A binder for this site has to solve two chemical problems at once: covering a helical surface of leucine, methionine and alanine side chains, and accommodating the arginines and acidic residues around it. The target is a bacterial protein containing an extradiol ring-cleavage dioxygenase LigAB LigA subunit domain, and the binder is a nanobody. Every structure and every effect on binding below is a computed estimate, and none has been measured.

Target sequence: MSQYQLSRLLRDIARDAETARRCHTELPAVLENYNLDEAEKDAVKNWSIPALYDMGINPLLLLTSSMAMGTDIRAYSAALKEKRSS

Starting nanobody, the first parent sequence: QVQLVESGGGLVQAGGSLRLSCAASGRTSSINVMGWFRQAPGKEREIVGAIDISDGFAYYADSVRGRVTISRDYAQNTVYLQMNSLKPEDTAVYYCAALVPVNYPGESYKVYRYYWGQGTQVTVSS

Co-folded model of the target and the binder:
């Protein structure tokens, strides 16, 4: 059970640009500090906003970590809009 | 380095309106997104909305959609949050945030750093 751990990772990303950078350049090393299952690791590796949303990540946390990782706010809005309409 | 100062908070009756301001100073030309967040006592901070500085696209949280508008004033590097139909549940400290890109030599990806203001209190009485 690692939803708490996934949320902790996303909080660290949102508050620390160096952590966000390391998620782009050395993600496996970053993930060693978190107890995530394989689905969670895949969602982070691909930065799949729909998958992270389906895992129950708090909407504020999903937004702030996605922005910190470089996600365009328009793309973020579109990804969530499709979840609502499907 | 970016500094953000919120203002315009105060006490307002339920059903009323209030306009918050966030003045940015420092290296403001690098700001890509500005946003409004809030935190009620004993609760986690939550998103109110955000605006892309380059084109004015605004995103609003579902809990406030239809009741708030984010706007900007280019000349003063200021972002506003207009809040209408206020409810006691809107009572919180409201924070402004700005996203500034962090450049890493030789890489094509982008990451952003958040800068936060100190907050302004909004209290909505019944």
């Amino acid at each position: 059970m690692s939803q708490y751990q996934l949320s902790r990772l996303l909080r660290d990303i949102a508050r620390d640009a160096e952590t966000a950078r390391r998620c782009h350049t050395e993600l496996p090393a970053v993930l060693e500090n978190y107890n995530l299952d394989e689905a969670e690791k895949d969602a982070v590796k691909n930065w799949s906003i729909p998958a992270l949303y389906d895992m129950g990540i708090n909407p504020l946390l999903l937004l702030t970590s996605s922005m910190a990782m470089g996600t365009d706010i328009r793309a973020y809005s579109a990804a969530l809009k499709e979840k609502r309409s499907s | 380095q970016v500094q953000l100062v919120e203002s315009g908070g105060g006490l307002v009756q339920a059903g009323g309106s209030l306009r918050l301001s966030c003045a940015a100073s420092g290296r403001t030309s690098s700001i890509n997104v500005m946003g409004w967040f809030r935190q009620a006592p004993g609760k986690e901070r939550e998103i109110v909305g955000a605006i892309d500085i380059s084109d004015g696209f605004a995103y609003y949280a579902d809990s406030v959609r239809g009741r708030v508008t984010i706007s900007r004033d280019y000349a003063q590097n200021t972002v506003y949050l207009q809040m209408n139909s206020l409810k006691p549940e809107d009572t919180a400290v409201y924070y402004c945030a700005a996203l500034v890109p962090v450049n890493y030599p030789g890489e094509s990806y982008k990451v952003y750093r958040y800068y936060w203001g100190q907050g302004t209190q909004v209290t909505v009485s019944s």

Numbering is sequential along each chain, with no antibody scheme. Mutations are always in the nanobody, and the residues they contact are the target's.

The first mutant is K110→I, at a CDR3 lysine that only grazes target H24, M69 and G70. It ranks far worse than the parent sequence. The complex has no reliable modelled arrangement, which such faint contacts do not explain. A branched, nonpolar side chain may disturb the loop's shape.

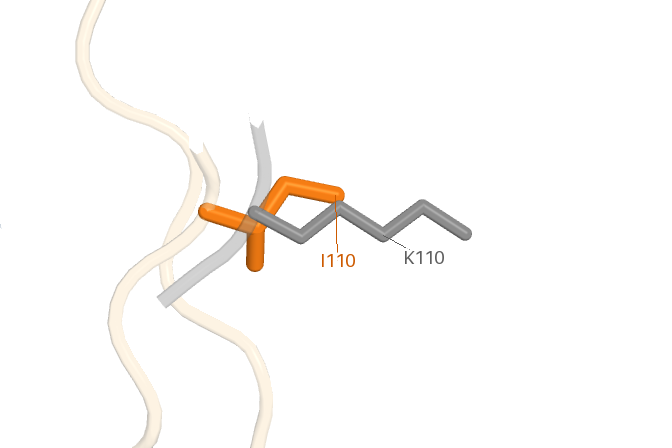
K110→I laid onto the parent's pose, with no target residue near enough to draw; close-ups show old side chains in gray, new ones in orange and target residues in blue. In every panel, a dashed line is a polar contact in that particular model; the description keeps to bonds found in a majority of the models.

Y112→L/Y114→L replaces two CDR3 tyrosines. Y112 lies against target G70 and makes a backbone-to-backbone hydrogen bond with A68, while Y114 covers T64 and A68 and hydrogen bonds to the T64 backbone. Predicted affinity is much lower. No dependable pose emerges. Losing both rings may leave too little surface against the helix, but the two effects cannot be separated here.

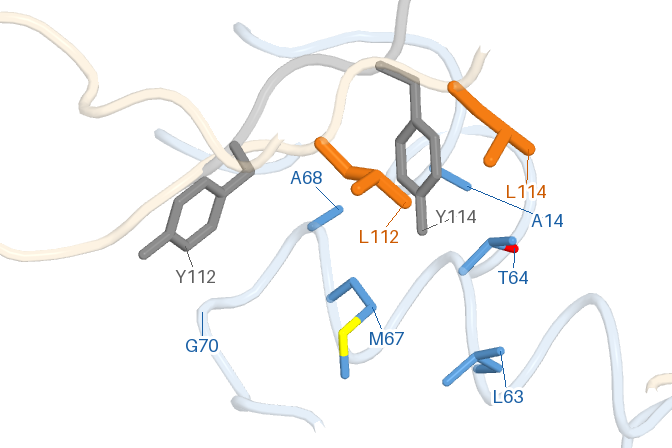
Y112→L/Y114→L beside target L63, T64, M67, A68 and G70.

Y114→Q changes only the tyrosine over T64 and A68. The mutation is predicted to be neutral and is not kept. Glutamine gives up A68 but retains both the T64 contact and the backbone hydrogen bond, so its amide seems an adequate substitute.

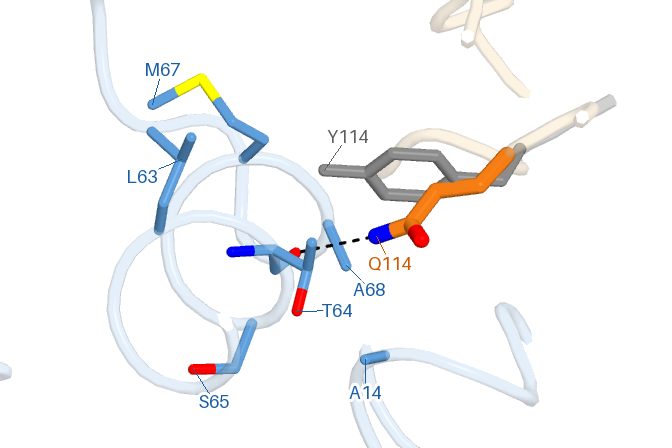
Y114→Q among target L63, T64, M67 and A68.

Y104→R/Y114→L alters that same tyrosine along with CDR3 Y104, which rests on target R21. The mutant ranks about level with the parent sequence, which stays. L114 touches T64 without the hydrogen bond. R104 forms a salt bridge with E18 while lying against the like-charged R21. Nanobody E107 gains a salt bridge with R21, and the backbones of nanobody V102 and K110 hydrogen bond to R21 and H24, respectively. Gains and losses may cancel.

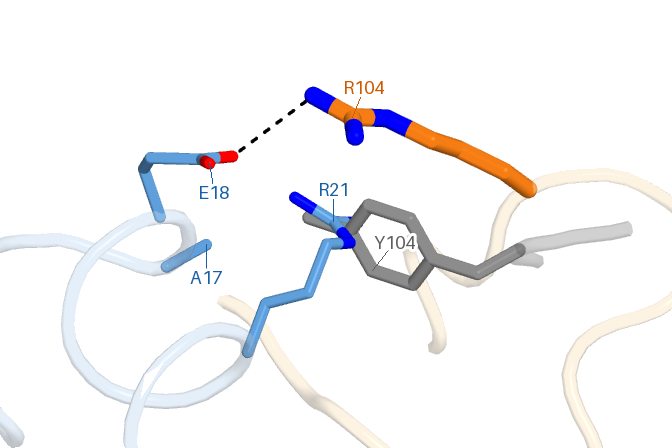
Y104→R near target A17, E18 and R21.

K110→N puts a small polar residue in place of the lysine that skims H24, M69 and G70. It is predicted to impair binding, and the nanobody's placement is uncertain. Both polar and nonpolar replacements fall short, so lysine's charge or length may matter in a way the contacts do not reveal.

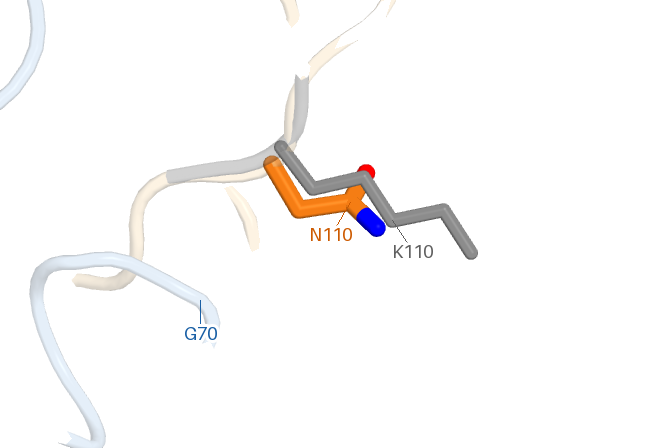
K110→N near target G70.

L99→A/Y104→R changes the CDR3 leucine that touches target M67 and the tyrosine on R21. This pair is predicted to be strongly deleterious. It yields no trustworthy pose. Since R104 is tolerated in an earlier mutant, suspicion falls on the shortened leucine, without proof.

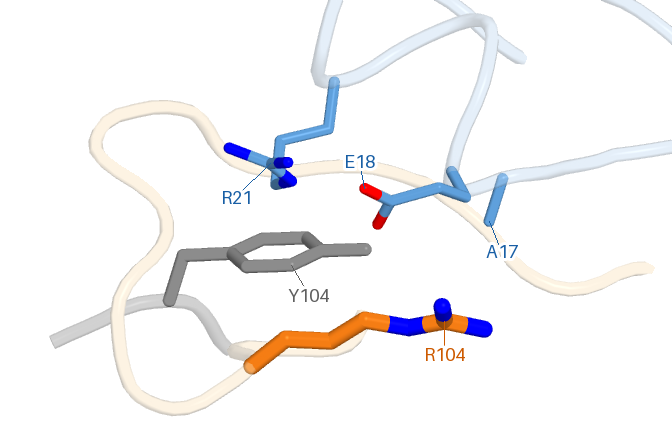
Y104→R, laid onto the parent's pose, near target A17, E18 and R21.

Y109→D replaces a CDR3 ring that spreads over target R21, H24 and T25. The mutant ranks far worse. Its binding geometry is unresolved. An acid might seem suited to R21, but aspartate probably cannot replace the broad surface of the ring.

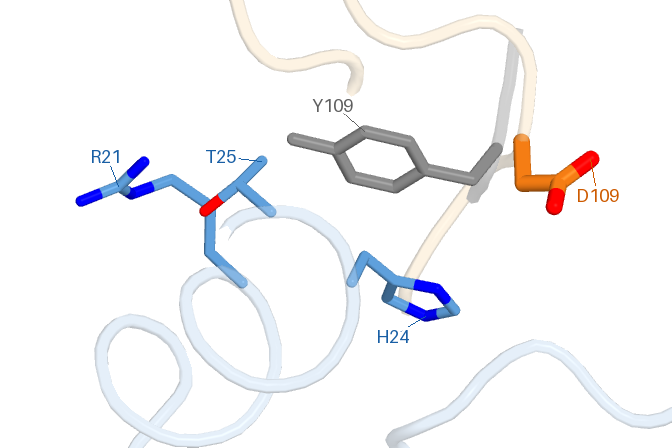
Y109→D facing target R21, H24 and T25.

D52→S/Y104→R changes a CDR2 aspartate close to the like-charged target D72, together with the tyrosine on R21. The combination is predicted to boost binding and becomes the parent sequence. S52 just brushes I73. R104 again pairs with E18 beside R21, and nanobody V102 and E107 again engage R21. Relief of acid-to-acid repulsion and the new polar network could both contribute, as neither mutation is made alone.

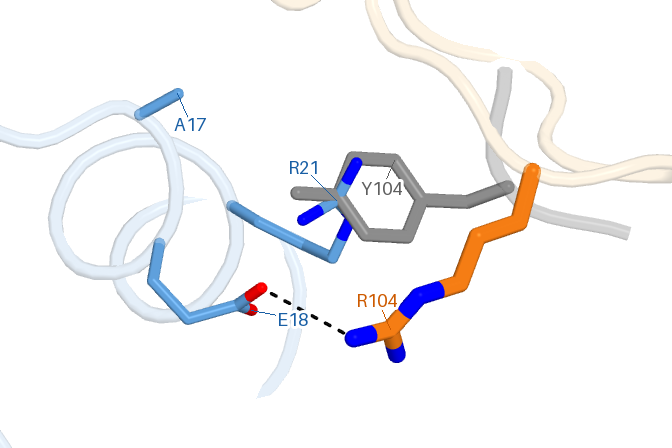
Y104→R with target A17, E18 and R21.

L99→A now shortens the leucine on M67 by itself. Predicted affinity is lower than that of the new parent. Alanine makes no consistent target contact, and although nanobody Y112 and Y114 now touch M67, they apparently do not make up for the leucine.

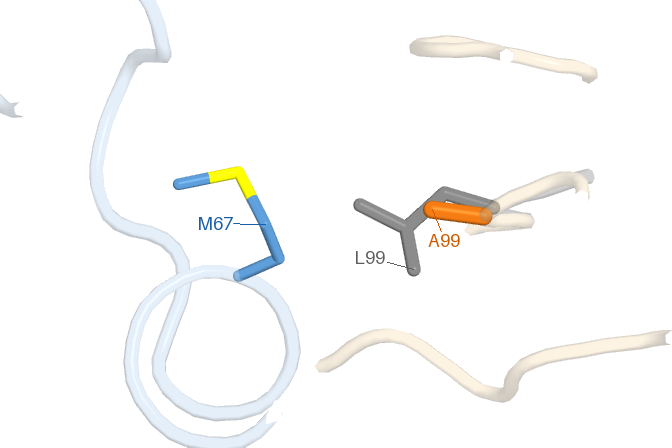
L99→A opposite target M67.

F57→H/R104→A changes the CDR2 phenylalanine lying across target I73, R74 and S77 and the arginine that pairs with E18 and rests on R21. It is predicted to diminish binding sharply. No well-defined complex results. The more polar ring, the missing salt bridge or both could be responsible.

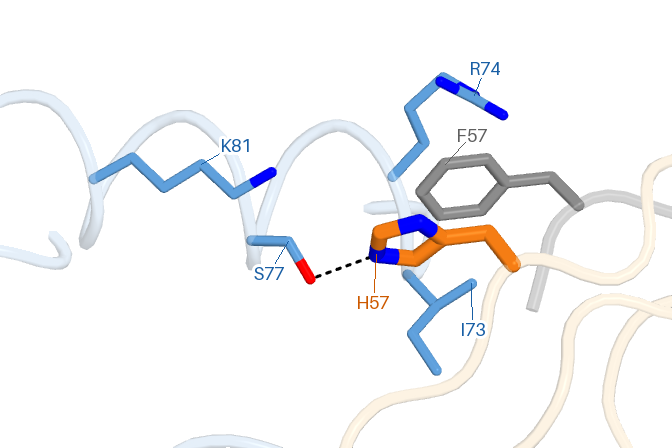
F57→H near target I73, R74, S77 and K81.

L99→E replaces the leucine on M67 with an acid of similar size. This mutant ranks much worse. Glutamate still reaches M67, as nanobody Y114 now does, but Y114 loses its hydrogen bond to T64. Placing a charge against methionine is probably costly even when contact persists.

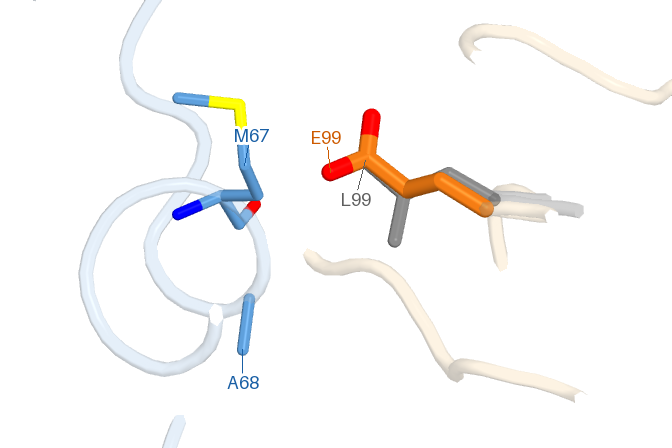
L99→E beside target M67 and A68.

Y59→L/V102→R alters a CDR2 tyrosine touching target I73, Y76 and S77 and the CDR3 valine whose backbone bonds to R21. The predicted effect is strongly deleterious. L59 keeps I73 and S77 but loses Y76, and R102 touches A17 without the bond to R21. Nanobody D62 also loses contact with target R84. Both ends of the interface give something up, so neither mutation can be singled out.

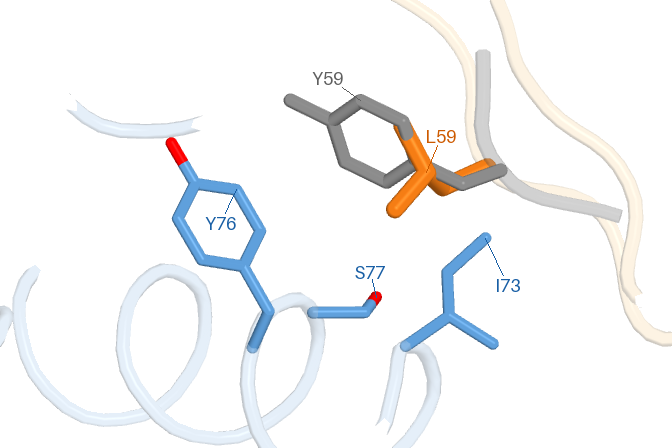
Y59→L against target I73, Y76 and S77.

L99→G removes the side chain that meets M67 altogether. Predicted affinity falls steeply. Glycine has no lasting target contact, nanobody Y114 trades T64 for M67, and nanobody D62 leaves R84. Taken with alanine and glutamate, this suggests that position 99 needs nonpolar bulk, perhaps also to support its neighbors.

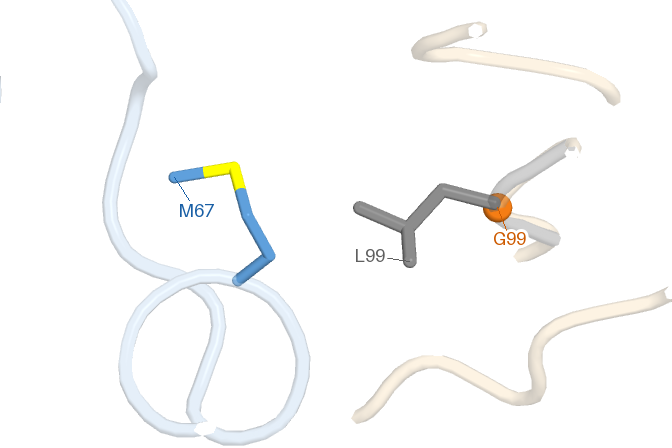
L99→G opposite target M67.

Y114→F removes the hydroxyl from the tyrosine that, in the current parent, touches T64 and bonds to its backbone. The mutation is predicted to be beneficial and is carried forward. F114 lacks the hydrogen bond but contacts both T64 and M67. A more hydrophobic ring that reaches the methionine seems to be worth more than that bond.

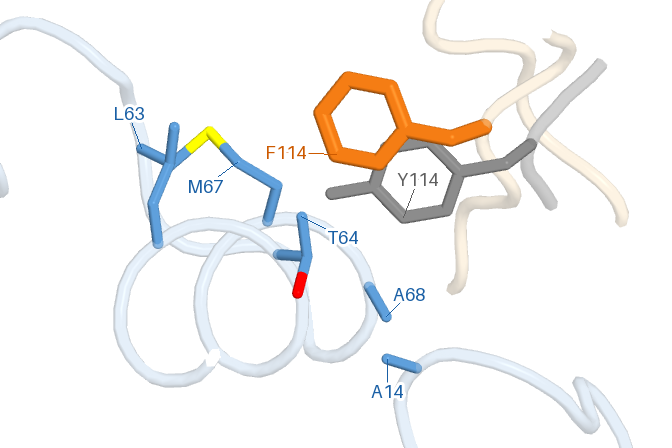
Y114→F among target L63, T64, M67 and A68.

Y112→L changes the tyrosine that lies on G70 and shares a backbone hydrogen bond with A68. It ranks worse than the parent sequence. Leucine keeps both interactions and adds M67, but nanobody K110 loses its backbone bond to target H24. The ring may help hold the loop in shape, a benefit that extra local contact does not replace.

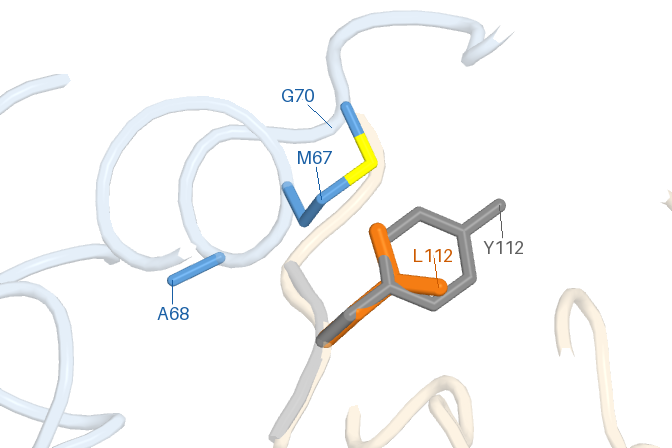
Y112→L near target M67, A68 and G70.

R104→G removes the arginine that pairs with E18 and lies along R21. It is predicted to diminish binding. Glycine only skims R21 and cannot form the salt bridge. Arginine therefore seems useful despite the nearby positive charge, though added loop flexibility could also count against glycine.

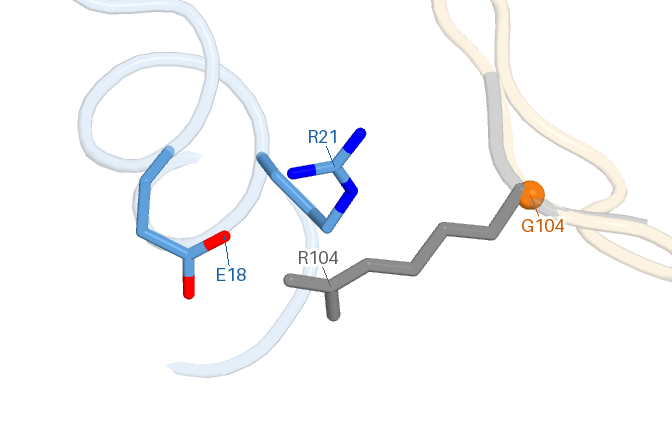
R104→G near target E18 and R21.

F114→W enlarges the ring resting on T64 and M67. It is predicted to improve binding greatly and becomes the parent sequence. Tryptophan spans L63, T64 and M67 and restores the hydrogen bond to the T64 backbone. Nanobody V33 gains contact with M67, and nanobody Y59 with L63 and R84. The indole probably succeeds by combining broad nonpolar coverage with a hydrogen-bond donor.

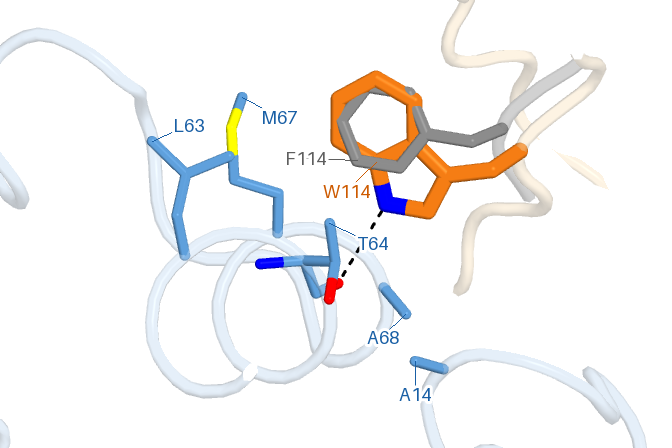
F114→W among target A14, L63, T64, M67 and A68.

F57→L replaces the ring across I73, R74 and S77 with an aliphatic side chain. The mutant ranks far worse. Leucine retains only R74, suggesting that hydrophobicity is not enough without the reach of the flat phenyl ring.

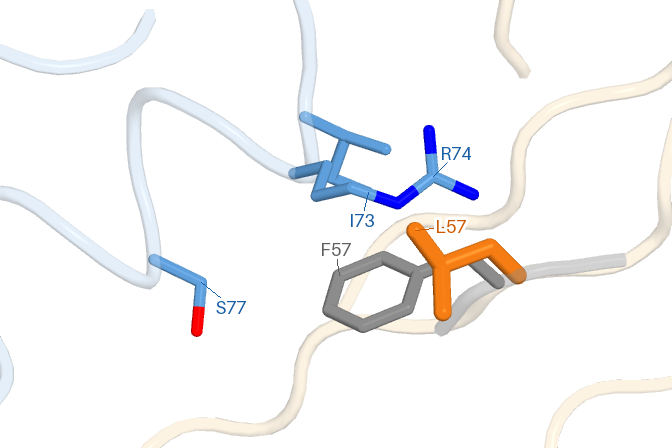
F57→L beside target I73, R74 and S77.

The best design is D52→S/Y104→R/Y114→W, which ranks far better than the starting nanobody and has a confidently predicted interface.

Final sequence: QVQLVESGGGLVQAGGSLRLSCAASGRTSSINVMGWFRQAPGKEREIVGAISISDGFAYYADSVRGRVTISRDYAQNTVYLQMNSLKPEDTAVYYCAALVPVNRPGESYKVYRWYWGQGTQVTVSS

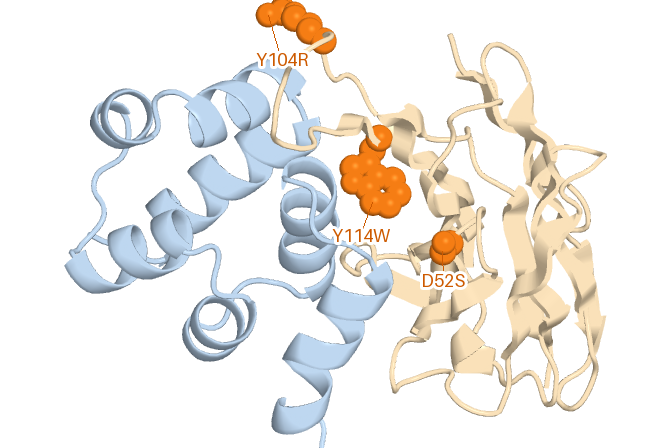
The final complex, with the target pale blue, the nanobody pale orange and side chains that differ from the start as orange spheres.

The predictions favor a binder that covers the target's L60, L63, T64 and M67 with large, mostly nonpolar side chains. Nanobody W114 does best here, offering both area and a hydrogen bond to the T64 backbone. Beside it, L99 meets M67, while framework F37 and I47 cover L60 and L63.

Around this core, the predictions favor aromatic rings at nanobody F57, across target I73, R74 and S77, at Y109, over R21, H24 and T25, and at Y112, by G70. Y59 also looks worth keeping, though it is never changed alone. At the rim, the modelled complex pairs nanobody R104 with target E18, E107 with R21, D55 with R74 and D62 with R84, and it has a neutral S52 in place of the acid near target D72.

The changes to avoid, on these predictions, are shrinking or charging L99, trading the rings at 57, 109 and 112 for smaller side chains, and stripping the side chain from R104. K110 is also best retained, although its side chain makes little visible contact with the target.